Scientist: The target is a nonstructural protein from unclassified Microviridae, possibly just one domain of it, and the binder is a nanobody.

Target sequence: MFLYSIYDKRACEFSFPVVLKNDSVAIRWFENSVNQLPAQNYFDYELHEVGAWDSETGITAVNRRVIEVQREEK

Starting nanobody: EVQLQASGGGLVQAGGSLRLSCAASRSLSSDDNLGWYRQAPGKQRELVASILGDSFTYYPDSVKGRFAISRDNAENTVYLQMNSLKPEDTAVYYCNTIDEDGNQFWGQGTQVTVSS

This is the structural model for those sequences.
Amino acid sequence: MFLYSIYDKRACEFSFPVVLKNDSVAIRWFENSVNQLPAQNYFDYELHEVGAWDSETGITAVNRRVIEVQREEK
Amino acid sequence: EVQLQASGGGLVQAGGSLRLSCAASRSLSSDDNLGWYRQAPGKQRELVASILGDSFTYYPDSVKGRFAISRDNAENTVYLQMNSLKPEDTAVYYCNTIDEDGNQFWGQGTQVTVSS
């Protein structure tokens, strides 16, 4: 599994990561998390993969990859 | 699907302590993303503690050093120890899980009231 974080571009901060299966699940999680925010904050966030996770050994990799999320104007 | 039951709230004087508990209806694993949130009237819900695995924790500056999240997988329970409480900590506290599929589950809230 993988570690994913939401990057807040205004605060210049990554959120505490979550363990998710893959990018597709992470995109759904990201959209649900940011779609509850006011529209002016909608473009302030990016989805990143920040590592890999194993249930027995924990964090198995540290990396950073921006994940492209398709958005609709709301 | 998981059901979450939060308890342990109440009325406490400033400087006091409370321990919140959140019981889960299924086994919790190190893959489960666990957290505590709070919401005061008229404010947005905010994260106050997260835990990844058994030992990776996060707290916002407003509660860092005062709050501690922990988990007991044998009891399927997540805890929030709250120390040095302030009137600003008055809110409804919610526990939350995010499973590996990104499904988010919320407990019923427990009221915490801190009097000055």

Numbering is sequential along each chain, with no antibody scheme. What is the site like?

Colleague: It centres on the target's hydrophobic strand residues M1, L3, V18, V19, L20, W53 and I59. Its loops add F16, P17, K21, S55 and E56, and a helical stretch adds V25, R28 and W29. Every structure here, and every gain, loss or tie, is computed rather than measured.

At the start, the binder's CDR1 meets target M1, V18, V19, W53 and S55. CDR2 covers a hydrophobic patch that includes target F16, while CDR3 reaches target M1, K21 and R28.

Scientist: What does G102L do in CDR3?

Colleague: It scores far below the starting design, which remains the running best. Binder G102 only grazes target L20 and V25, and with leucine the nanobody cannot be placed reliably. There may be no room for a side chain, or the loop may need a backbone shape that glycine allows.

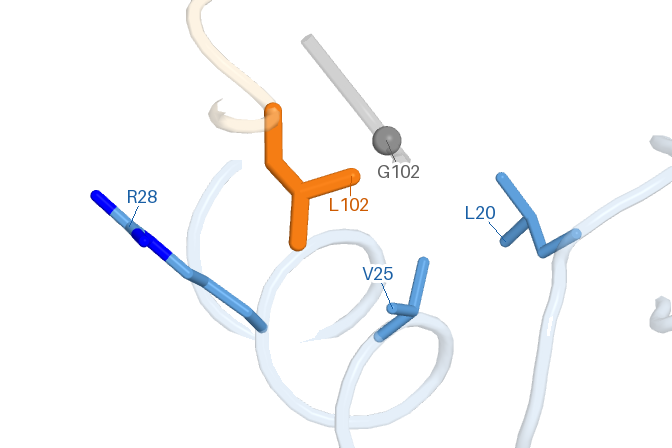
Binder edit G102L beside target L20, V25 and R28, with the old side chain in gray, the new one in orange and target residues in blue. Throughout, dashed lines are the polar contacts of just the one model drawn; the discussion ignores those that don't recur across predictions.

Scientist: And S50I with Y58R, in CDR2?

Colleague: That variant is predicted to bind far more weakly, and is dropped. Binder S50 and Y58 both rest against target F16, whereas the variant has no dependable placement. Replacing an aromatic ring with a charge could spoil that patch, as could crowding by isoleucine, but the effects cannot be separated.

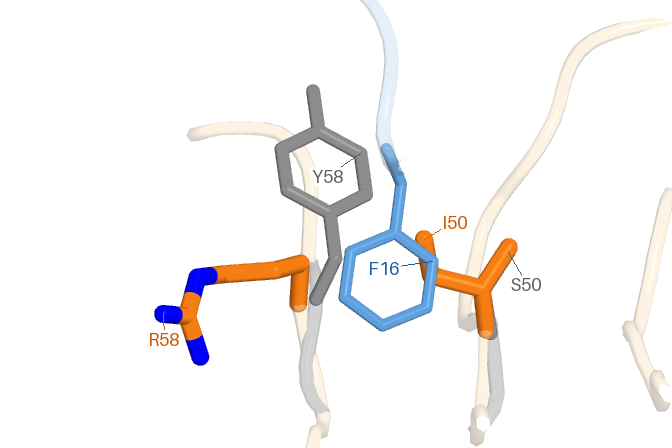
Binder edits S50I and Y58R near target F16, with the variant laid onto the earlier design's pose.

Scientist: What about T57Q?

Colleague: It scores level with the running best and is not kept. Binder threonine and glutamine alike just brush target F16, so the longer side chain seems to find nothing useful.

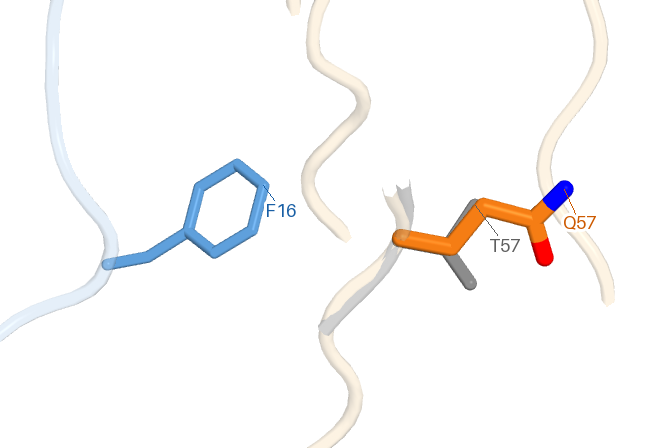
Binder edit T57Q beside target F16.

Scientist: How does S50H fare on its own?

Colleague: Predicted affinity is essentially unchanged, so serine stays. The binder's histidine lies against target F16 as serine does, while binder D31 stops leaning on target S55. A ring is tolerated here without evident benefit.

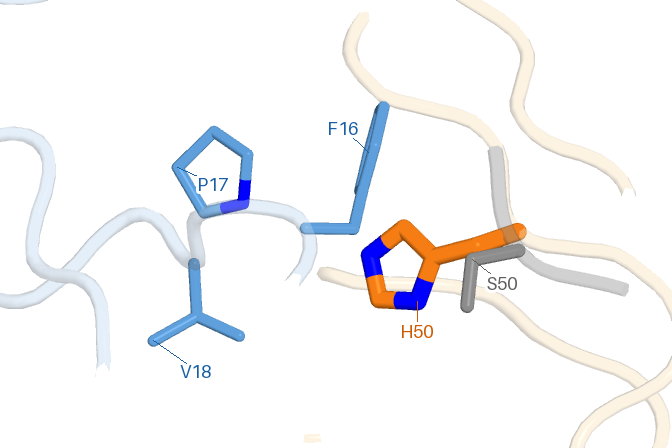
Binder edit S50H with target F16, P17 and V18.

Scientist: What happens with N103D in CDR3?

Colleague: It is expected to leave affinity about the same, and is not carried forward. Binder N103 has no consistent partner, whereas aspartate forms a salt bridge with target R28. The cost of pulling water away from the charges may cancel their attraction.

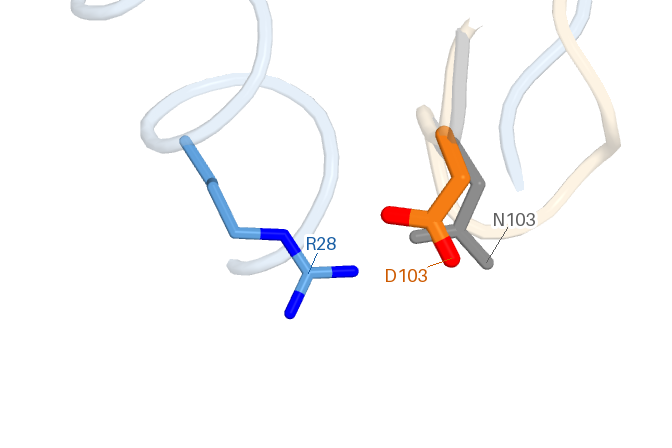
Binder edit N103D beside target R28.

Scientist: And N33Y together with E100Y?

Colleague: The pair is expected to reduce affinity sharply, so the starting design stands. Binder N33 touches target V18 and V19 and hydrogen-bonds to the V19 backbone. Binder E100 lies against target M1 and K21, bonding backbone to backbone with K21. With the tyrosines, no trustworthy arrangement emerges. Either bulky ring might prevent the close approach those bonds need.

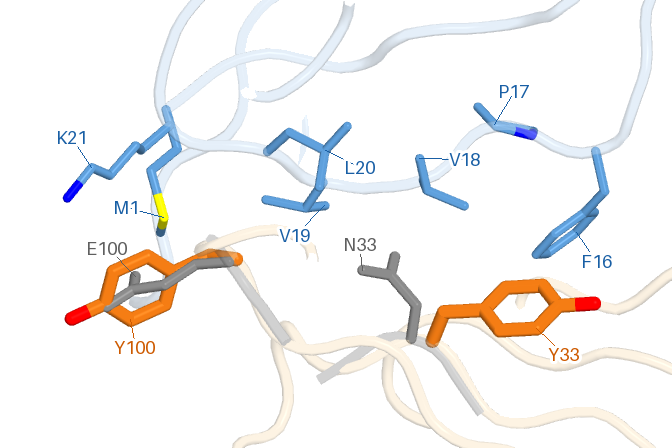
Binder edits N33Y and E100Y with target M1 and the stretch from F16 to K21.

Scientist: What about D31E with F56L?

Colleague: This variant scores on a par with the running best, and neither edit is kept. Binder E31 retains aspartate's contacts with target M1 and S55 and adds V19, but lacks the hydrogen bond to target W53. Binder L56 meets target I59 as phenylalanine does. Each edit preserves the general chemistry, which may be why the pair is tolerated.

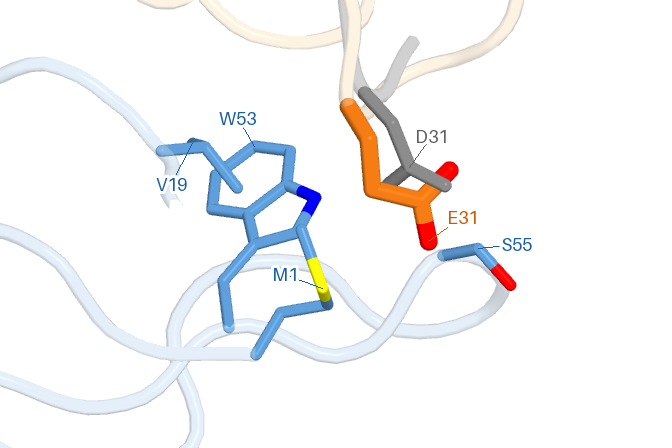
Binder edit D31E among target M1, V19, W53 and S55.

Scientist: What does N33Q do?

Colleague: It is predicted to bind more tightly and becomes the running best. Binder N33 hydrogen-bonds to the backbone of target V19; glutamine, a methylene longer, bonds instead to the backbone of target F16 and P17, while nestling against F16 and V18. Elsewhere, binder D31 gains a hydrogen bond to target S55, binder L52 meets target P17, and binder F56 meets target F16. The extra reach probably lets the amide satisfy backbone groups within an otherwise greasy patch.

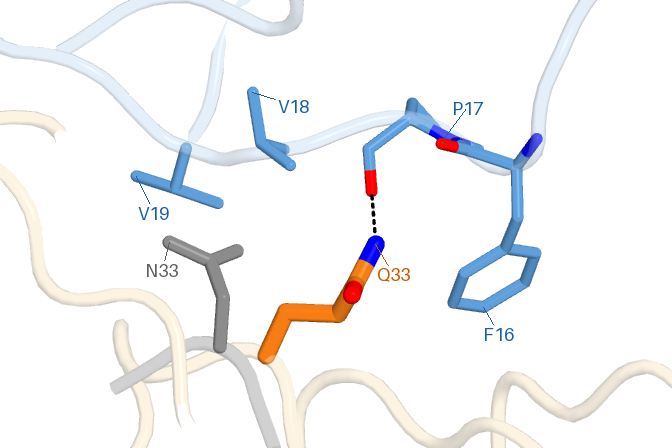
Binder edit N33Q with target F16, P17, V18 and V19.

Scientist: With binder Q33 in place, what about S50G?

Colleague: It scores above the running best and is carried forward too. Binder S50 sits against target F16, while glycine hardly reaches it, so the contacts do not explain the gain. Perhaps removing the side chain lets neighbours settle around that ring, although histidine's neutrality before N33Q argues against a simple size rule.

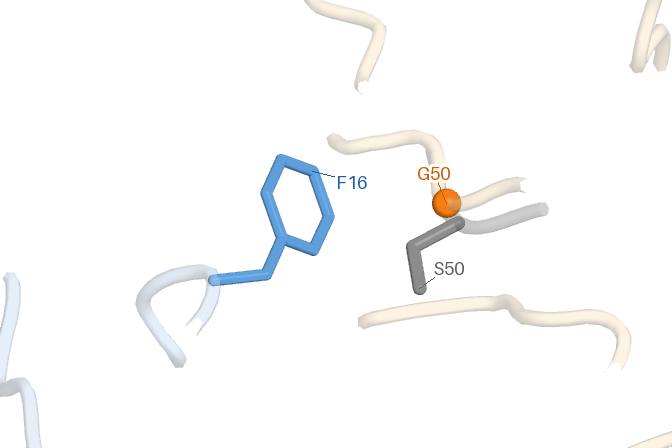
Binder edit S50G beside target F16.

Scientist: And D31S?

Colleague: No real change in affinity is expected, and aspartate stays. Binder D31 touches target M1 and S55 and hydrogen-bonds to W53 and S55. Serine keeps only the bond to target W53 and picks up contact with V19, which suggests that a negative charge is not essential here.

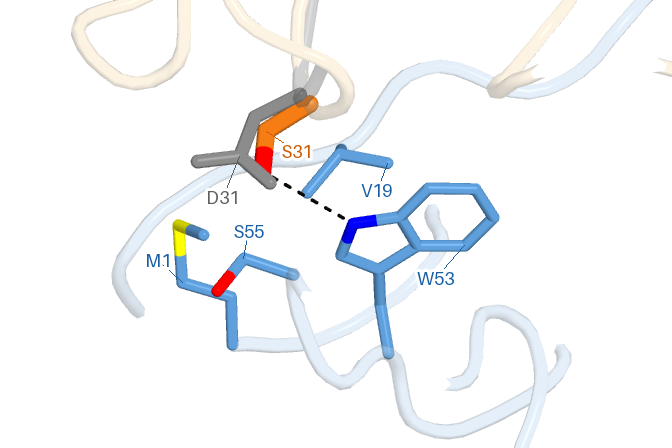
Binder edit D31S among target M1, V19, W53 and S55.

Scientist: What about D31R?

Colleague: That variant is predicted to bind more weakly, and is set aside. Binder R31 contacts target M1 and V19 and hydrogen-bonds to S55, but no longer to W53. The glutamate variant also lacks that bond without a penalty, so arginine's bulk or positive charge may be the difficulty.

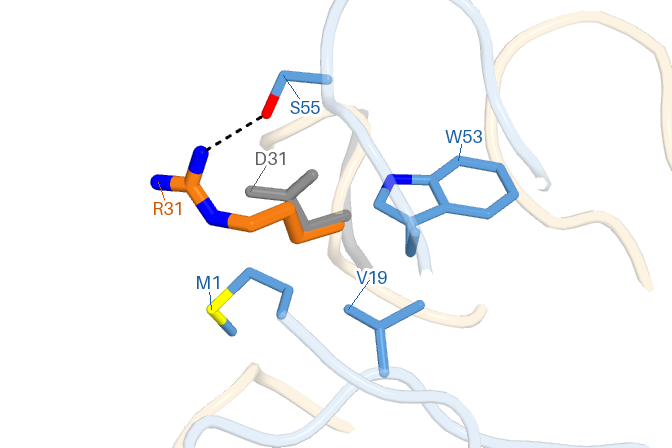
Binder edit D31R with target M1, V19, W53 and S55.

Scientist: How does G53M in CDR2 fare?

Colleague: It scores far below the running best, so glycine stays. Binder G53 skims target W53, and methionine presses against it. Binder L52 gains contact with target V19, and binder Q104 with target W29 and S33. However, binder S30 and D31 lose their hold on target S55. The added side chain may tilt the nanobody away from that loop.

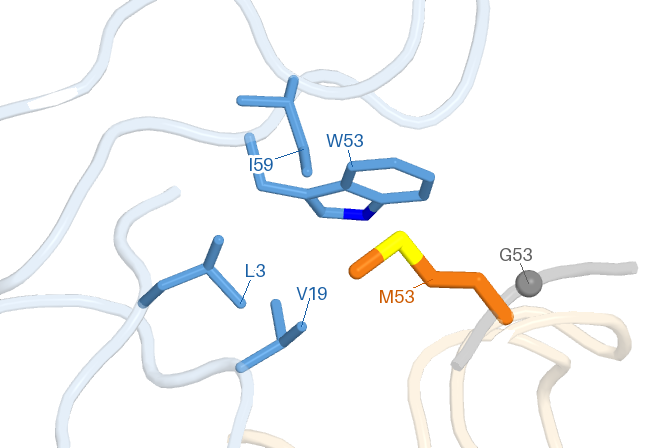
Binder edit G53M among target L3, V19, W53 and I59.

Scientist: And S30R with E100A?

Colleague: Together they are expected to enhance affinity, and both join N33Q and S50G in the running best. Binder S30 hydrogen-bonds to the backbone of target S55, and arginine reaches the backbone of E56 as well. Binder A100 gives up glutamate's contact with target M1 but still touches K21 and keeps the backbone bond, which needs no long side chain. Arginine's reach may secure the target loop, but neither edit can be credited alone.

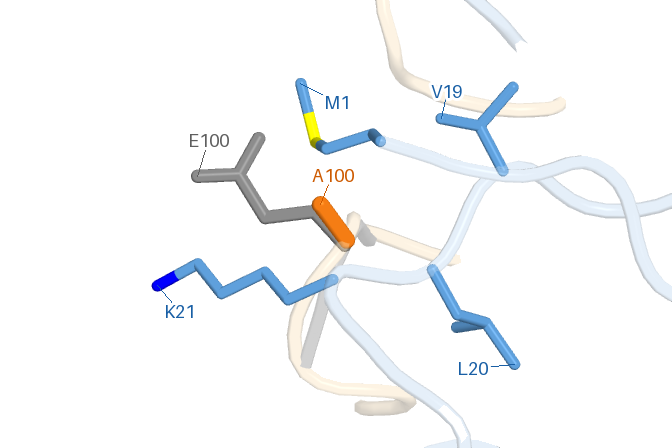
Binder edit E100A with target M1, V19, L20 and K21.

Scientist: What does L52I do?

Colleague: It scores about the same, so leucine remains. Either binder side chain fits against target F16, P17 and W53, and in the variant binder D31 also meets target V19. This hydrophobic patch seems to accept either branching pattern.

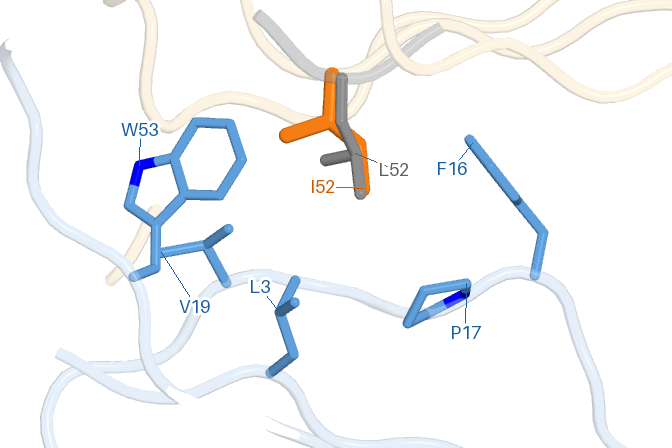
Binder edit L52I among target L3, F16, P17, V19 and W53.

Scientist: What about G53W?

Colleague: It is expected to reduce affinity and is not kept. Where glycine makes only glancing contact, the binder's new tryptophan lies against target W53 and T57. Binder D31 gains target V19, but binder R30 loses its bond to target S55, binder L52 leaves target W53, and binder F56 leaves target P17. As with methionine, filling this space seems to displace neighbours, though the larger tryptophan costs less.

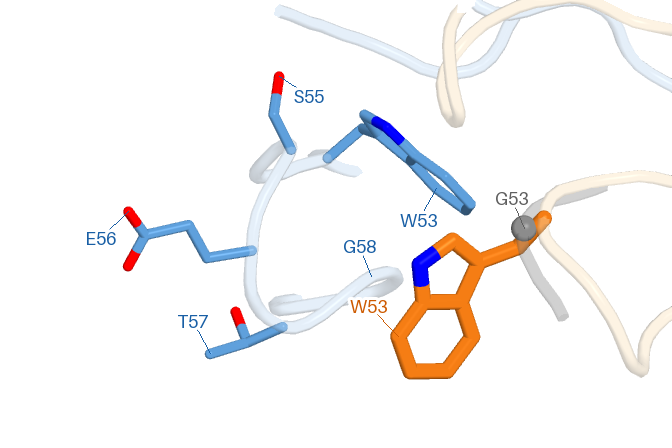
Binder edit G53W with target W53, S55, E56, T57 and G58.

Scientist: And D31F with A100S?

Colleague: This variant is predicted to bind much more weakly, leaving the running best unchanged. Binder F31 loses aspartate's contacts with target M1, W53 and S55 and finds no stable replacement, while binder D32 engages target V19 and W53. Binder R30 and Q33 lose their bonds to target S55 and F16, respectively, and binder F56 leaves target P17. Binder S100 keeps alanine's contacts with target K21 and adds M1. That pattern suggests phenylalanine rearranges CDR1, though serine may contribute to the loss.

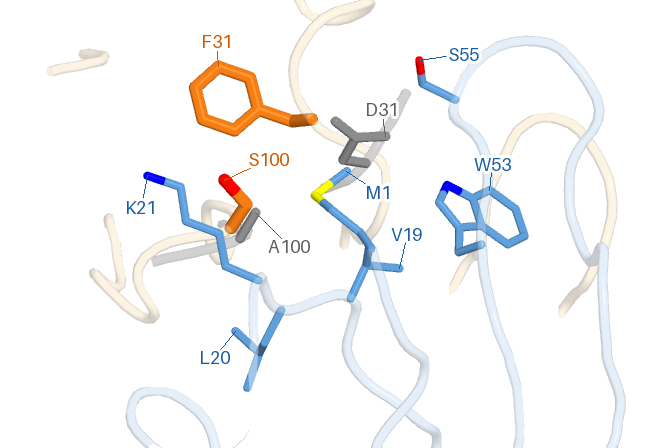
Binder edits D31F and A100S with target M1, V19, L20, K21, W53 and S55.

Scientist: What happens with D31V and G53L?

Colleague: The pair scores far below the running best, and both edits are dropped. Binder V31 touches target M1, V19 and W53, but its side chain cannot make aspartate's hydrogen bonds. Binder L53, unlike glycine, sits firmly against target V19, W53 and I59. Meanwhile binder L52 trades target W53 for V19, binder R30 loses its bond to target S55, and binder F56 leaves target F16. The new hydrophobic contacts apparently cannot repay these losses, and either edit could be responsible.

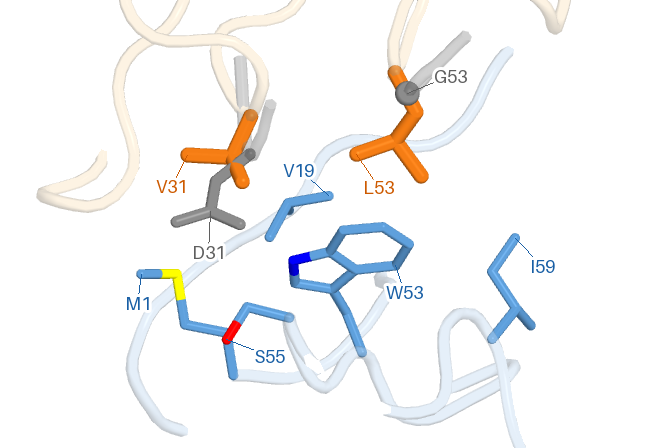
Binder edits D31V and G53L among target M1, V19, W53, S55 and I59.

Scientist: How about G50Q with T57I?

Colleague: They are expected to reduce affinity, so neither is kept. Binder Q50 restores close contact with target F16, while binder I57 stays at the edge of that ring, like threonine. Binder D31 and L52 both gain target V19. These contacts do not explain the decline. It fits a preference for glycine at binder position 50 once Q33 is present, but T57I could also matter.

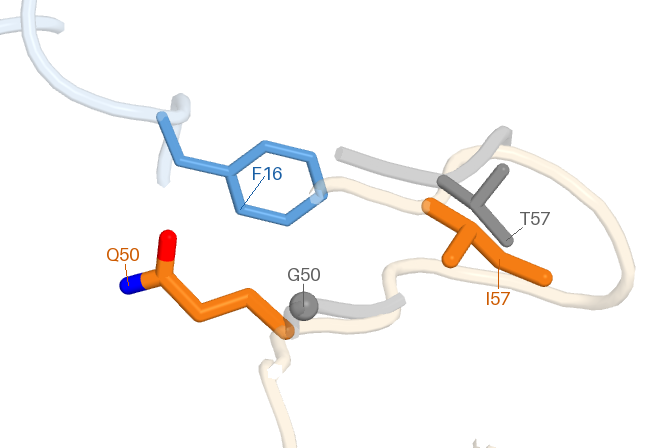
Binder edits G50Q and T57I beside target F16.

Scientist: Which design is best overall?

Colleague: The one carrying S30R, N33Q, S50G and E100A. It scores far above the start, and its interface is predicted with confidence.

Final nanobody: EVQLQASGGGLVQAGGSLRLSCAASRSLSRDDQLGWYRQAPGKQRELVAGILGDSFTYYPDSVKGRFAISRDNAENTVYLQMNSLKPEDTAVYYCNTIDADGNQFWGQGTQVTVSS

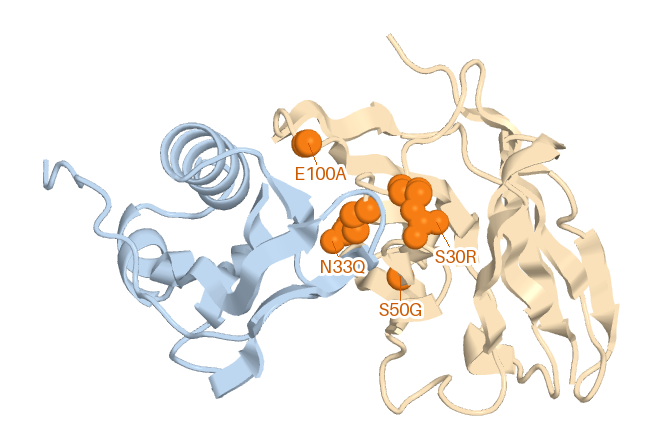
The whole final complex, with the target in pale blue, the binder in pale orange and the side chains that differ from the start as orange spheres.

Scientist: So what does this target want from a binder?

Colleague: The predictions favor hydrophobic cover around target F16, combined with hydrogen bonds to the target's backbone. Binder L47, L52, F56 and Y58 surround that ring with aliphatic and aromatic side chains, and isoleucine serves equally at 52. Binder L52 also meets target W53, binder F56 target I59, and binder I98 target V18.

For the backbone bonds, they favor glutamine at binder position 33, reaching target F16 and P17. Arginine at binder 30 and alanine at 100 are favored as a pair, the former bonding to target S55 and E56, the latter to K21. Binder D101 supplies a salt bridge to target K21 and a backbone bond to R28, though no variant tests it. Binder position 31 suits a small polar or acidic residue, and positions 50, 53 and 102 do best with glycine among the residues tried.

The predictions argue against bulk at binder 53, leucine at 102 and arginine at 31. Hydrophobic residues at binder 31, tyrosines at 33 and 100, and S50I with Y58R also look unfavorable, though only from paired edits. An added contact is worth judging by what happens to its neighbours, especially CDR1's hydrogen bonds to the loop around target S55.